The starting design is a helical minibinder of 80 residues, set against a mycothiol-dependent maleylpyruvate isomerase metal-binding domain-containing protein from Actinomycetes. All structures and binding effects described here are computed, and none is measured.

Target sequence: MTGLAALAPGRRHQVIAAGFAGEVTATPDWDAPAPVDGWTARDVVAHLVQWFPAFLSDGGVRFEPVTIGSDPVAAWAAHSDRVQGLFDRGDAEFSHPMVGTMPLADAVDRFYTSDVFMHTWDLAQASGRRPPLDPEYAEQLLGGLAGMEDILRSSGQYGPAFPAPADADSVVRLAAFIGRDPAFGAERQVEPTSEAEGRGVGRDQVT

Starting binder sequence: SDEEIADAILELLIEYFNMTDKALIKGYRPFLLENLDEVLEVISESDDFDEIMEEIQLMFLALLIYEIGIGGRRRKRRRR

A model of the two together, with the target as the first chain:
Amino acid sequence: MTGLAALAPGRRHQVIAAGFAGEVTATPDWDAPAPVDGWTARDVVAHLVQWFPAFLSDGGVRFEPVTIGSDPVAAWAAHSDRVQGLFDRGDAEFSHPMVGTMPLADAVDRFYTSDVFMHTWDLAQASGRRPPLDPEYAEQLLGGLAGMEDILRSSGQYGPAFPAPADADSVVRLAAFIGRDPAFGAERQVEPTSEAEGRGVGRDQVT
Amino acid sequence: SDEEIADAILELLIEYFNMTDKALIKGYRPFLLENLDEVLEVISESDDFDEIMEEIQLMFLALLIYEIGIGGRRRKRRRR
């Protein structure tokens, strides 16, 4: 799905949320570490489910929260359906003390849809996978964040950026910029093979 | 008082940015009160009024970015 930046907010959210749902379904170990310091895969889903209802409430928008419970797949599906429903509220207004007043669809797009996109990386990396994120949209997000780098770092919200490989695409560069180790997923899935031990034994064992 | 100082700064921000959004204005006041020492330091470190007003706005935006938790580095919020 190319051209996320060209989609209307409701459609963009639908595509991005479906991508995250795919990573939820593909997660084999909810207690595996994620590239956010101190988080597990379960914490990634919990964060996305838990913070947004309060943000909406502070902006004057009623929203029924879900509990992640023992089934993160079902919790995300229910939560995601409810968030998608926000785009069906016509001219609904969102009026929040930290962001001011804007159409609800624009608030969801600006503050939540982008967070789902970035945390899709985190969930996939908890199982050693690279998610199929749109590089053009990643570049757009990175450009906006880079314009604010000094204040972001000094606020304590983001740790130091990780170095990105010289040939990194925009998705990897975005992940590194927001403080994720680009090698996290590979390090989690790579185990030393017994080939070195077997090769040494085989070479020592003529018989 | 801290309230008087914060309200004076708020009036400057309203005028400078031509703020008409009442929700945002209400949000700025507790931000200024809770971060007054840092705001006063910004004021003391510059003679450029535009730079001061813009830096205070960036401080407010940084708090917002902290609130949405993109980085996940938020271990504890500062108590207000």
């Amino acid at each position: 799905m190319t051209g996320l930046a060209a989609l209307a907010p409701g459609r963009r959210h639908q595509v991005i949320a479906a991508g995250f749902a795919g990573e939820v379904t593909a997660t084999p170990d909810w207690d595996a570490p994620a590239p956010v310091d101190g988080w597990t895969a379960r914490d990634v889903v919990a964060h996305l489910v838990q913070w947004f209802p309060a943000f909406l409430s502070d902006g004057g928008v009623r929203f029924e929260p879900v509990t992640i419970g023992s089934d993160p797949v079902a919790a995300w599906a229910a939560h995601s359906d409810r968030v998608q429903g926000l785009f069906d509220r016509g001219d609904a207004e969102f009026s929040h003390p930290m962001v001011g007043t804007m159409p609800l669809a624009d608030a969801v797009d600006r503050f939540y849809t982008s967070d789902v996109f970035m945390h899709t990386w985190d969930l996939a990396q908890a199982s050693g996978r690279r998610p199929p994120l749109d590089p053009e949209y990643a570049e757009q997000l990175l450009g906006g964040l880079a314009g604010m780098e000094d204040i972001l770092r000094s606020s304590g919200q983001y740790g130091p950026a990780f170095p990105a490989p010289a040939d990194a695409d925009s998705v990897v560069r975005l992940a590194a910029f927001i403080g994720r180790d680009p090698a996290f997923g590979a390090e989690r899935q790579v185990e030393p093979t017994s080939e070195a031990e077997g090769r040494g034994v085989g070479r020592d064992q003529v018989t | 008082s801290d309230e008087e100082i914060a309200d004076a700064i708020l009036e400057l921000l309203i005028e400078y940015f031509n703020m008409t959004d009442k929700a945002l204005i209400k949000g700025y006041r507790p931000f200024l009160l809770e971060n007054l020492d840092e705001v006063l330091e910004v004021i003391s470190e510059s003679d450029d009024f535009d730079e001061i007003m813009e830096e205070i706005q960036l401080m407010f935006l940084a708090l917002l970015i902290y609130e949405i938790g993109i980085g996940g580095r938020r271990r504890k919020r500062r108590r207000r």

The binder's D21, in a loop, hydrogen bonds to target T101, while A23 and L24 of its second helix rest on the target's strand residues S95, V99 and G100. Its third helix lays F60, L63, L64 and I68 across target M98, V99, F111 and W51, and turns L61, A62, I65 and Y66 toward the target's stretch from M148 to Y158. In the following loop, I70 meets target M118 and Y158, and the G71 backbone hydrogen bonds to target R180. Each step is compared with the baseline, the best design so far.

Step 1 combines G69T and R73S, and the modelled interface deteriorates. Beforehand, G69 grazes target H47, D115 and H119, and R73 grazes target D37 and G159. The variant cannot be placed reliably. Threonine may crowd a spot that suits glycine, but the two substitutions are not tested apart, and neither is kept.

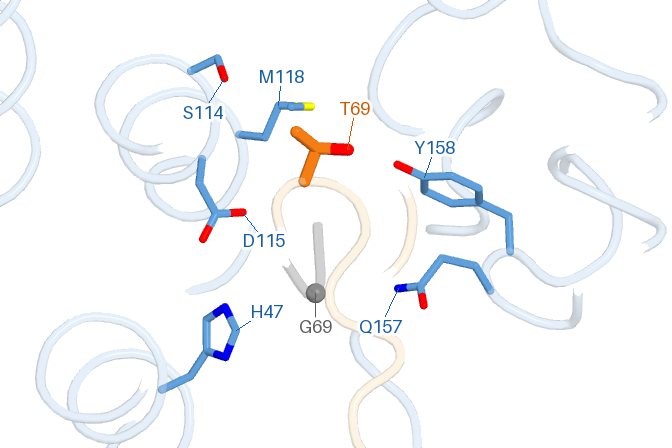
G69T overlaid on the earlier pose, with the old residue in gray, the new side chain in orange and target residues including H47, D115 and M118 in blue. Only one of the repeated predictions is pictured each time, with dashes for its possible hydrogen bonds; the discussion ignores those that don't recur across predictions.

Step 2, L63Y, is predicted to impair binding. The leucine, on the third helix, lies against target M98, whereas the tyrosine variant finds no dependable pose. A large, rigid ring may fit poorly beside that methionine. The starting design remains the baseline.

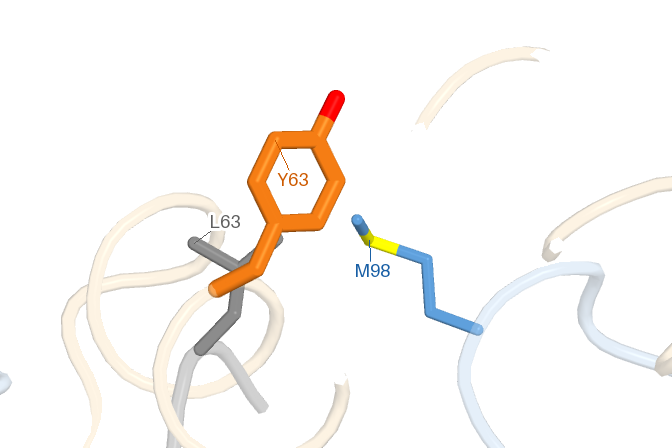
L63Y beside target M98.

With I68A in step 3, the design is predicted to bind far more weakly. Isoleucine nestles against the aromatic rings of target W51 and F111. The alanine variant has no trustworthy placement, plausibly because a lone methyl group cannot fill that hydrophobic space. I68 stays.

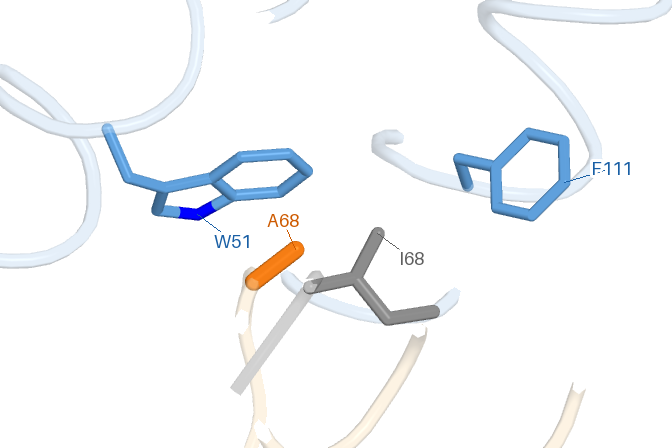
I68A with target W51 and F111.

Step 4 introduces L58K, and the modelled interface improves. Leucine at this third-helix position only brushes target I151. Lysine packs against it and forms a salt bridge with target D150, a pairing that probably suits its hydrocarbon stem and charged tip. Elsewhere, binder L24, L61 and A62 gain contacts with target M98, I151 and S155, respectively, while I70 leaves target M118. This variant becomes the baseline.

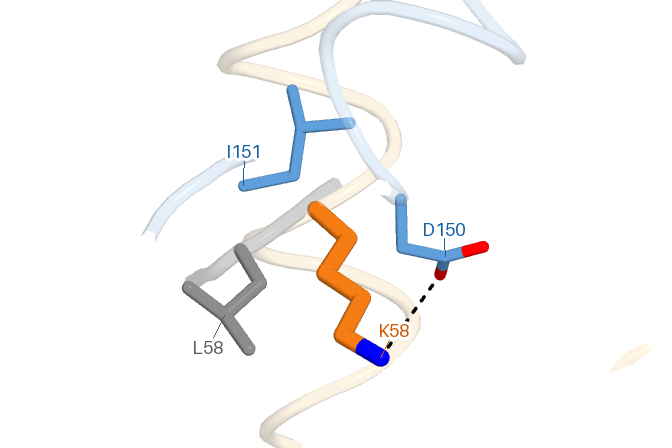
L58K next to target D150 and I151.

In step 5, R73Y leaves predicted binding essentially unchanged. The loop arginine leans on target Q157. Tyrosine spreads over target Q157, Y158 and G159, with hydrogen bonds to the backbones of Q157 and G179. The added contacts bring no clear benefit, so R73 is retained.

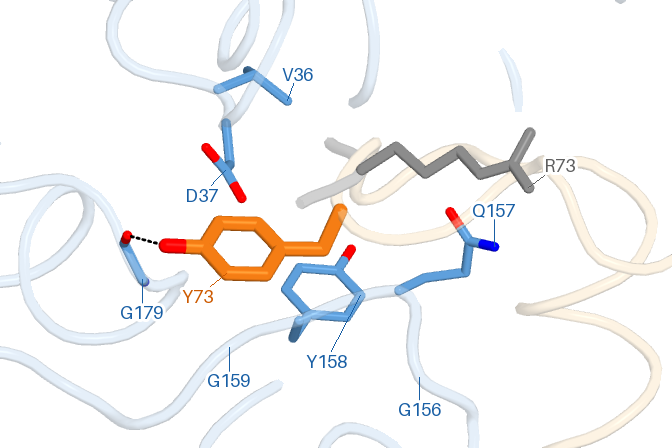
R73Y among target Q157, Y158, G159 and G179.

Step 6, A62M, is far inferior by the score. Alanine sits directly against S155 on a target helix, and with methionine no convincing complex emerges. The likely reason is that the two helices approach too closely to admit a long side chain. The substitution is dropped.

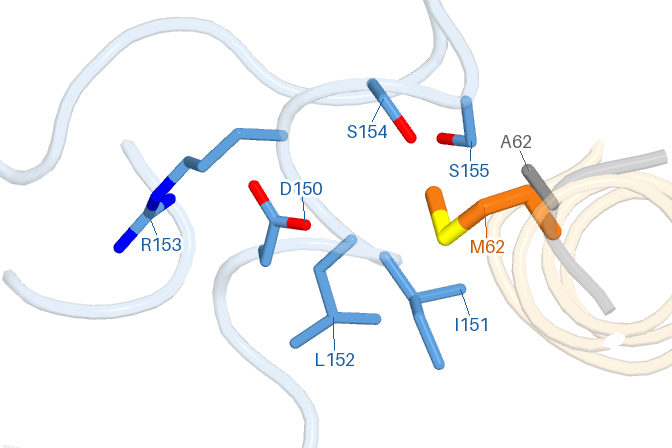
A62M superimposed on the earlier pose, alongside target D150 through S155.

Step 7 pairs L63E with R75P and is predicted to improve binding. Glutamate keeps the leucine's contact with target M98, presumably through its methylene groups. Position 75 trades a glancing contact with target W39 for one with Q157. Binder I70 gains target D115, while I65 loses target L152. These shifts do not clearly explain the gain, and neither substitution can be credited alone. Both enter the baseline.

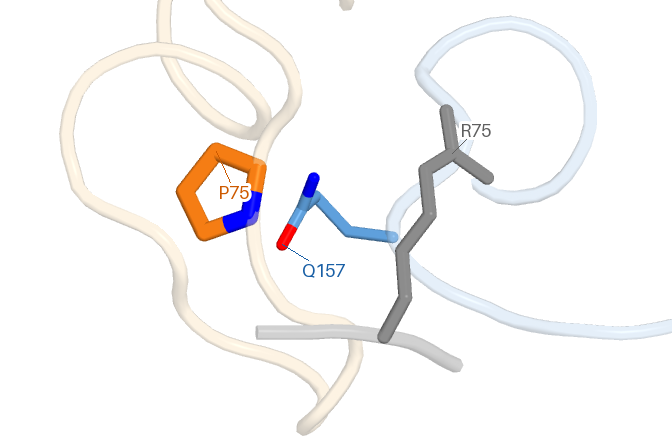
R75P near target Q157, with the old binder laid onto the new pose.

Step 8 makes L61F and P75K together, and the result is inferior by the score. Phenylalanine rests on target I151 just as leucine does, while lysine gives up proline's faint touch on target Q157 and finds no lasting partner. Binder R73 also loses Q157, although L24 and I65 gain packing and Y66 gains a backbone hydrogen bond. This mixed picture leaves the cause open, and the baseline stands.

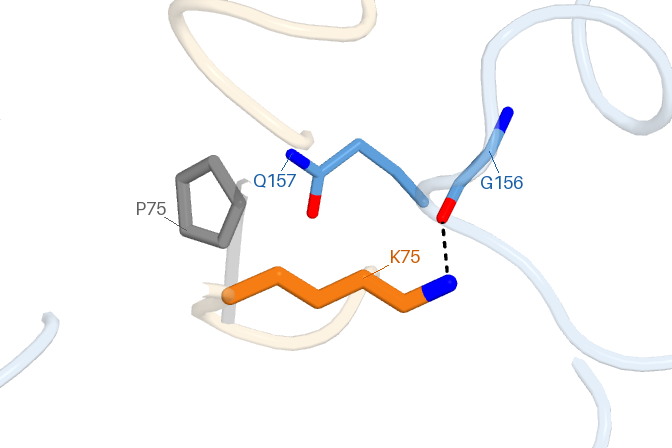
P75K with target G156 and Q157.

Step 9 tries R73Y on the current baseline, and the two are about level by the score. Tyrosine again extends the arginine's contact with target Q157 to Y158 and G159 and adds a hydrogen bond between backbones. More contacts need not mean a better design, and the substitution is set aside.

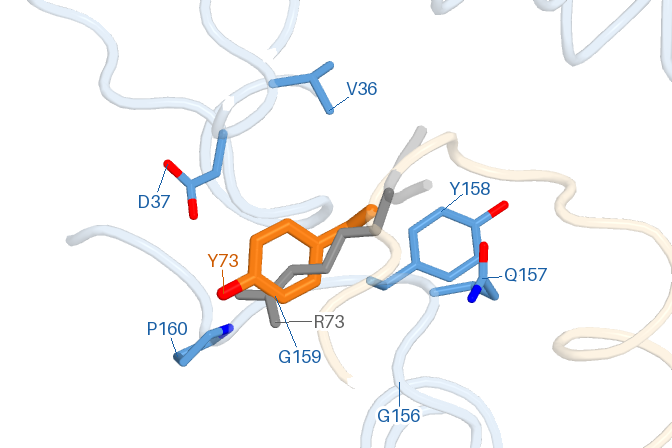
R73Y beside the target loop from G156 to P160.

I70F, in step 10, makes little difference to predicted binding. Isoleucine touches target W51 and D115, whereas phenylalanine keeps D115 and exchanges W51 for F111 and M118. The site seems to accept either hydrophobic shape, and the baseline keeps I70.

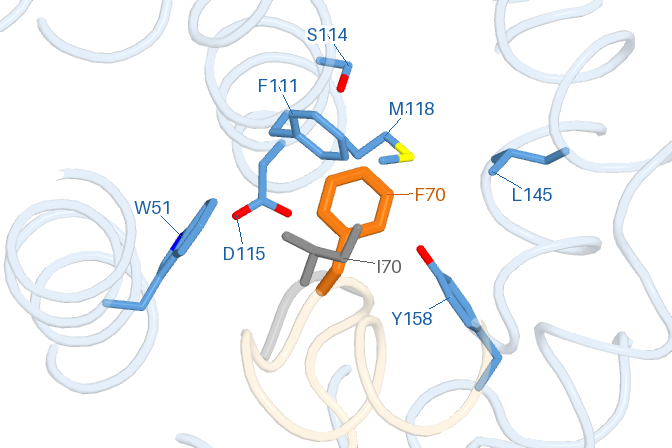
I70F amid target W51, F111, D115 and M118.

Step 11 makes D21E, and the modelled interface deteriorates sharply. Aspartate hydrogen bonds to both the backbone and the side chain of target T101. Glutamate keeps only the side-chain bond, and nearby binder A23 loses its contact with target S95. Since the charge is the same, the extra methylene probably spoils a precise geometry. D21 stays.

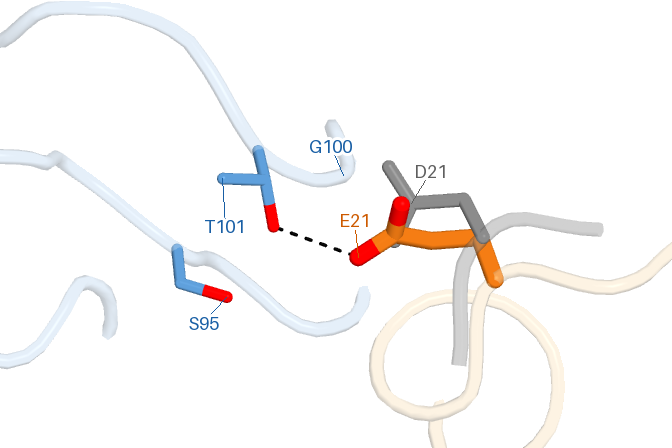
D21E with target S95, G100 and T101.

Carrying L24V and Y66Q, the variant in step 12 is predicted to bind more weakly. Leucine presses on target M98, but the shorter valine only skims the surrounding residues. Glutamine settles against target S155, which tyrosine hardly reaches. Lost packing at position 24 is a plausible cause, though the pairing prevents a firm assignment. Neither substitution is carried forward.

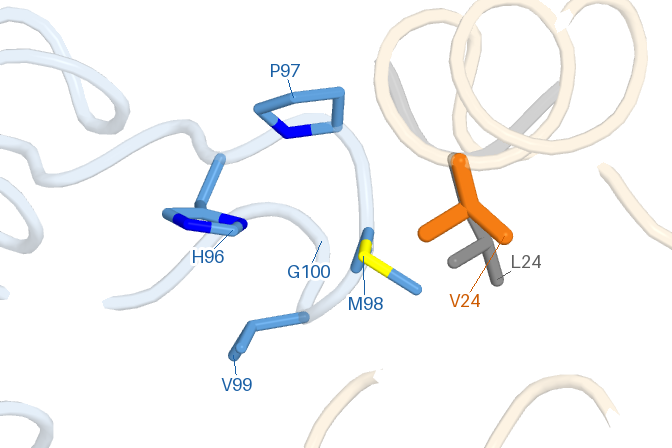
L24V facing target H96 through G100.

Step 13, L64M, is predicted to make the design bind more tightly. Leucine contacts target M98 and V99, and methionine holds both while also reaching F111. Its flexible, unbranched chain may follow this hydrophobic surface better. Binder D21, L24 and A62 add packing on target T101, G100 and S154, respectively, though G71 loses its hydrogen bond to target R180. M64 joins the baseline.

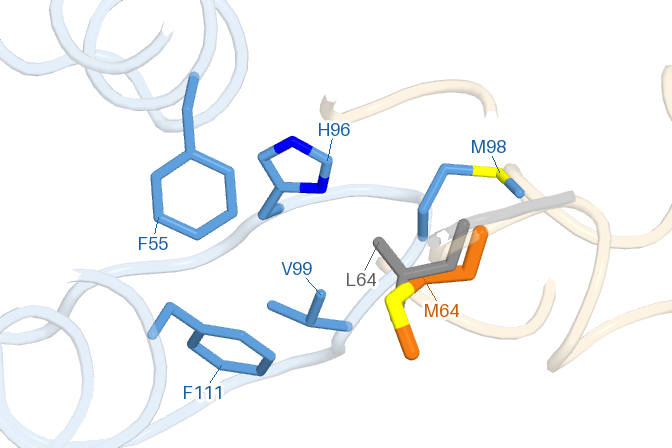
L64M with target M98, V99 and F111.

In step 14, G71N is roughly neutral by the score. The glycine backbone hydrogen bonds to target H47, D115 and H119. Asparagine keeps the latter two, adds bonds to target Q157 and R180, and lies against Y158. However, binder G72 loses its backbone bond to target Q157, and A62 loses target S154. Gains and losses appear to cancel, and G71 remains.

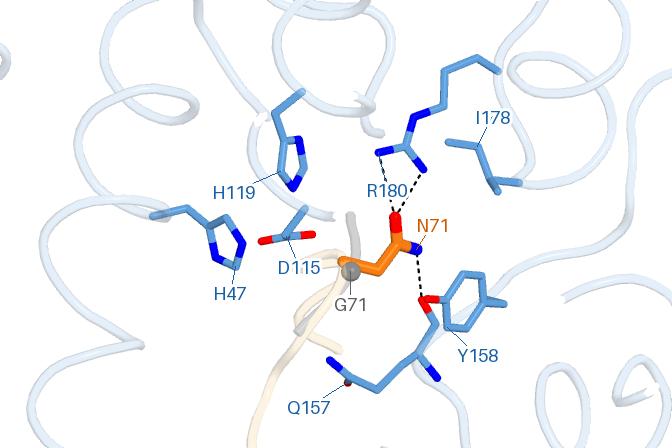
G71N among target H47, D115, H119, Q157, Y158 and R180.

Step 15 combines D21L and R73K, which are predicted to impair binding severely. In the baseline, D21 hydrogen bonds to target T101, and R73 rests on target G156 and Q157 while bonding to the G159 backbone. The variant yields no reliable pose. Leucine's side chain cannot form the aspartate's hydrogen bonds, which fits the sensitivity seen with D21E, but R73K may contribute too. Both are rejected.

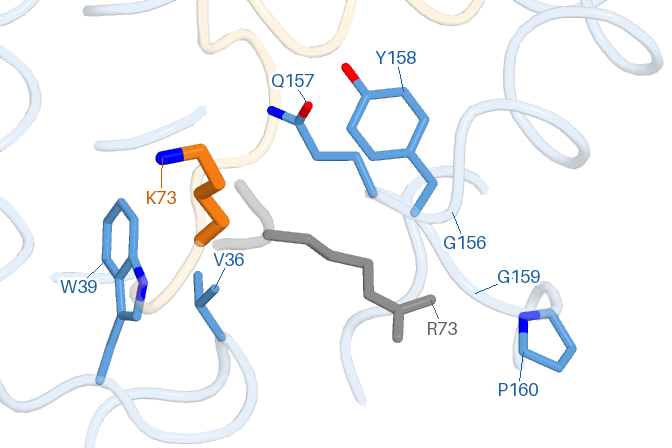
R73K near target G156, Q157 and G159.

The best design overall is that of step 13, carrying L58K, L63E, L64M and R75P. It is far superior to the start by the score, and its interface is predicted with confidence.

Final binder sequence: SDEEIADAILELLIEYFNMTDKALIKGYRPFLLENLDEVLEVISESDDFDEIMEEIQKMFLAEMIYEIGIGGRRPKRRRR

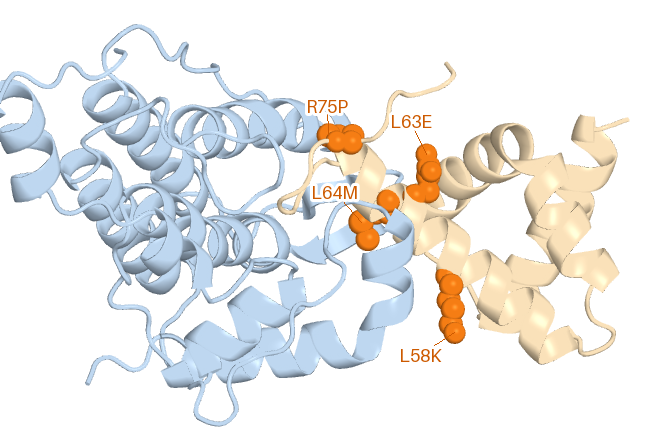
The whole final complex, with the target in pale blue, the binder in pale orange and the side chains that differ from the start as orange spheres.

The predictions favor a binder whose third helix covers the target's hydrophobic surface, with methionine at 64 reaching target M98, V99 and F111, and a substantial nonpolar side chain such as isoleucine at 68 against target F55 and F111. On the same helix, they favor lysine at 58 beside target D150 and a small residue at 62 against target S154 and S155. Aspartate at 21 supplies closely fitted hydrogen bonds to target T101.

Support for binder L24, L61, E63, G69 and P75 is less direct, since it comes from paired substitutions. Loop positions 70, 71 and 73 accept phenylalanine, asparagine and tyrosine, respectively, without clear gain. The changes to avoid, by these predictions, are lengthening the acid at 21, adding bulk at 62, placing tyrosine at 63 and trimming 68 to alanine.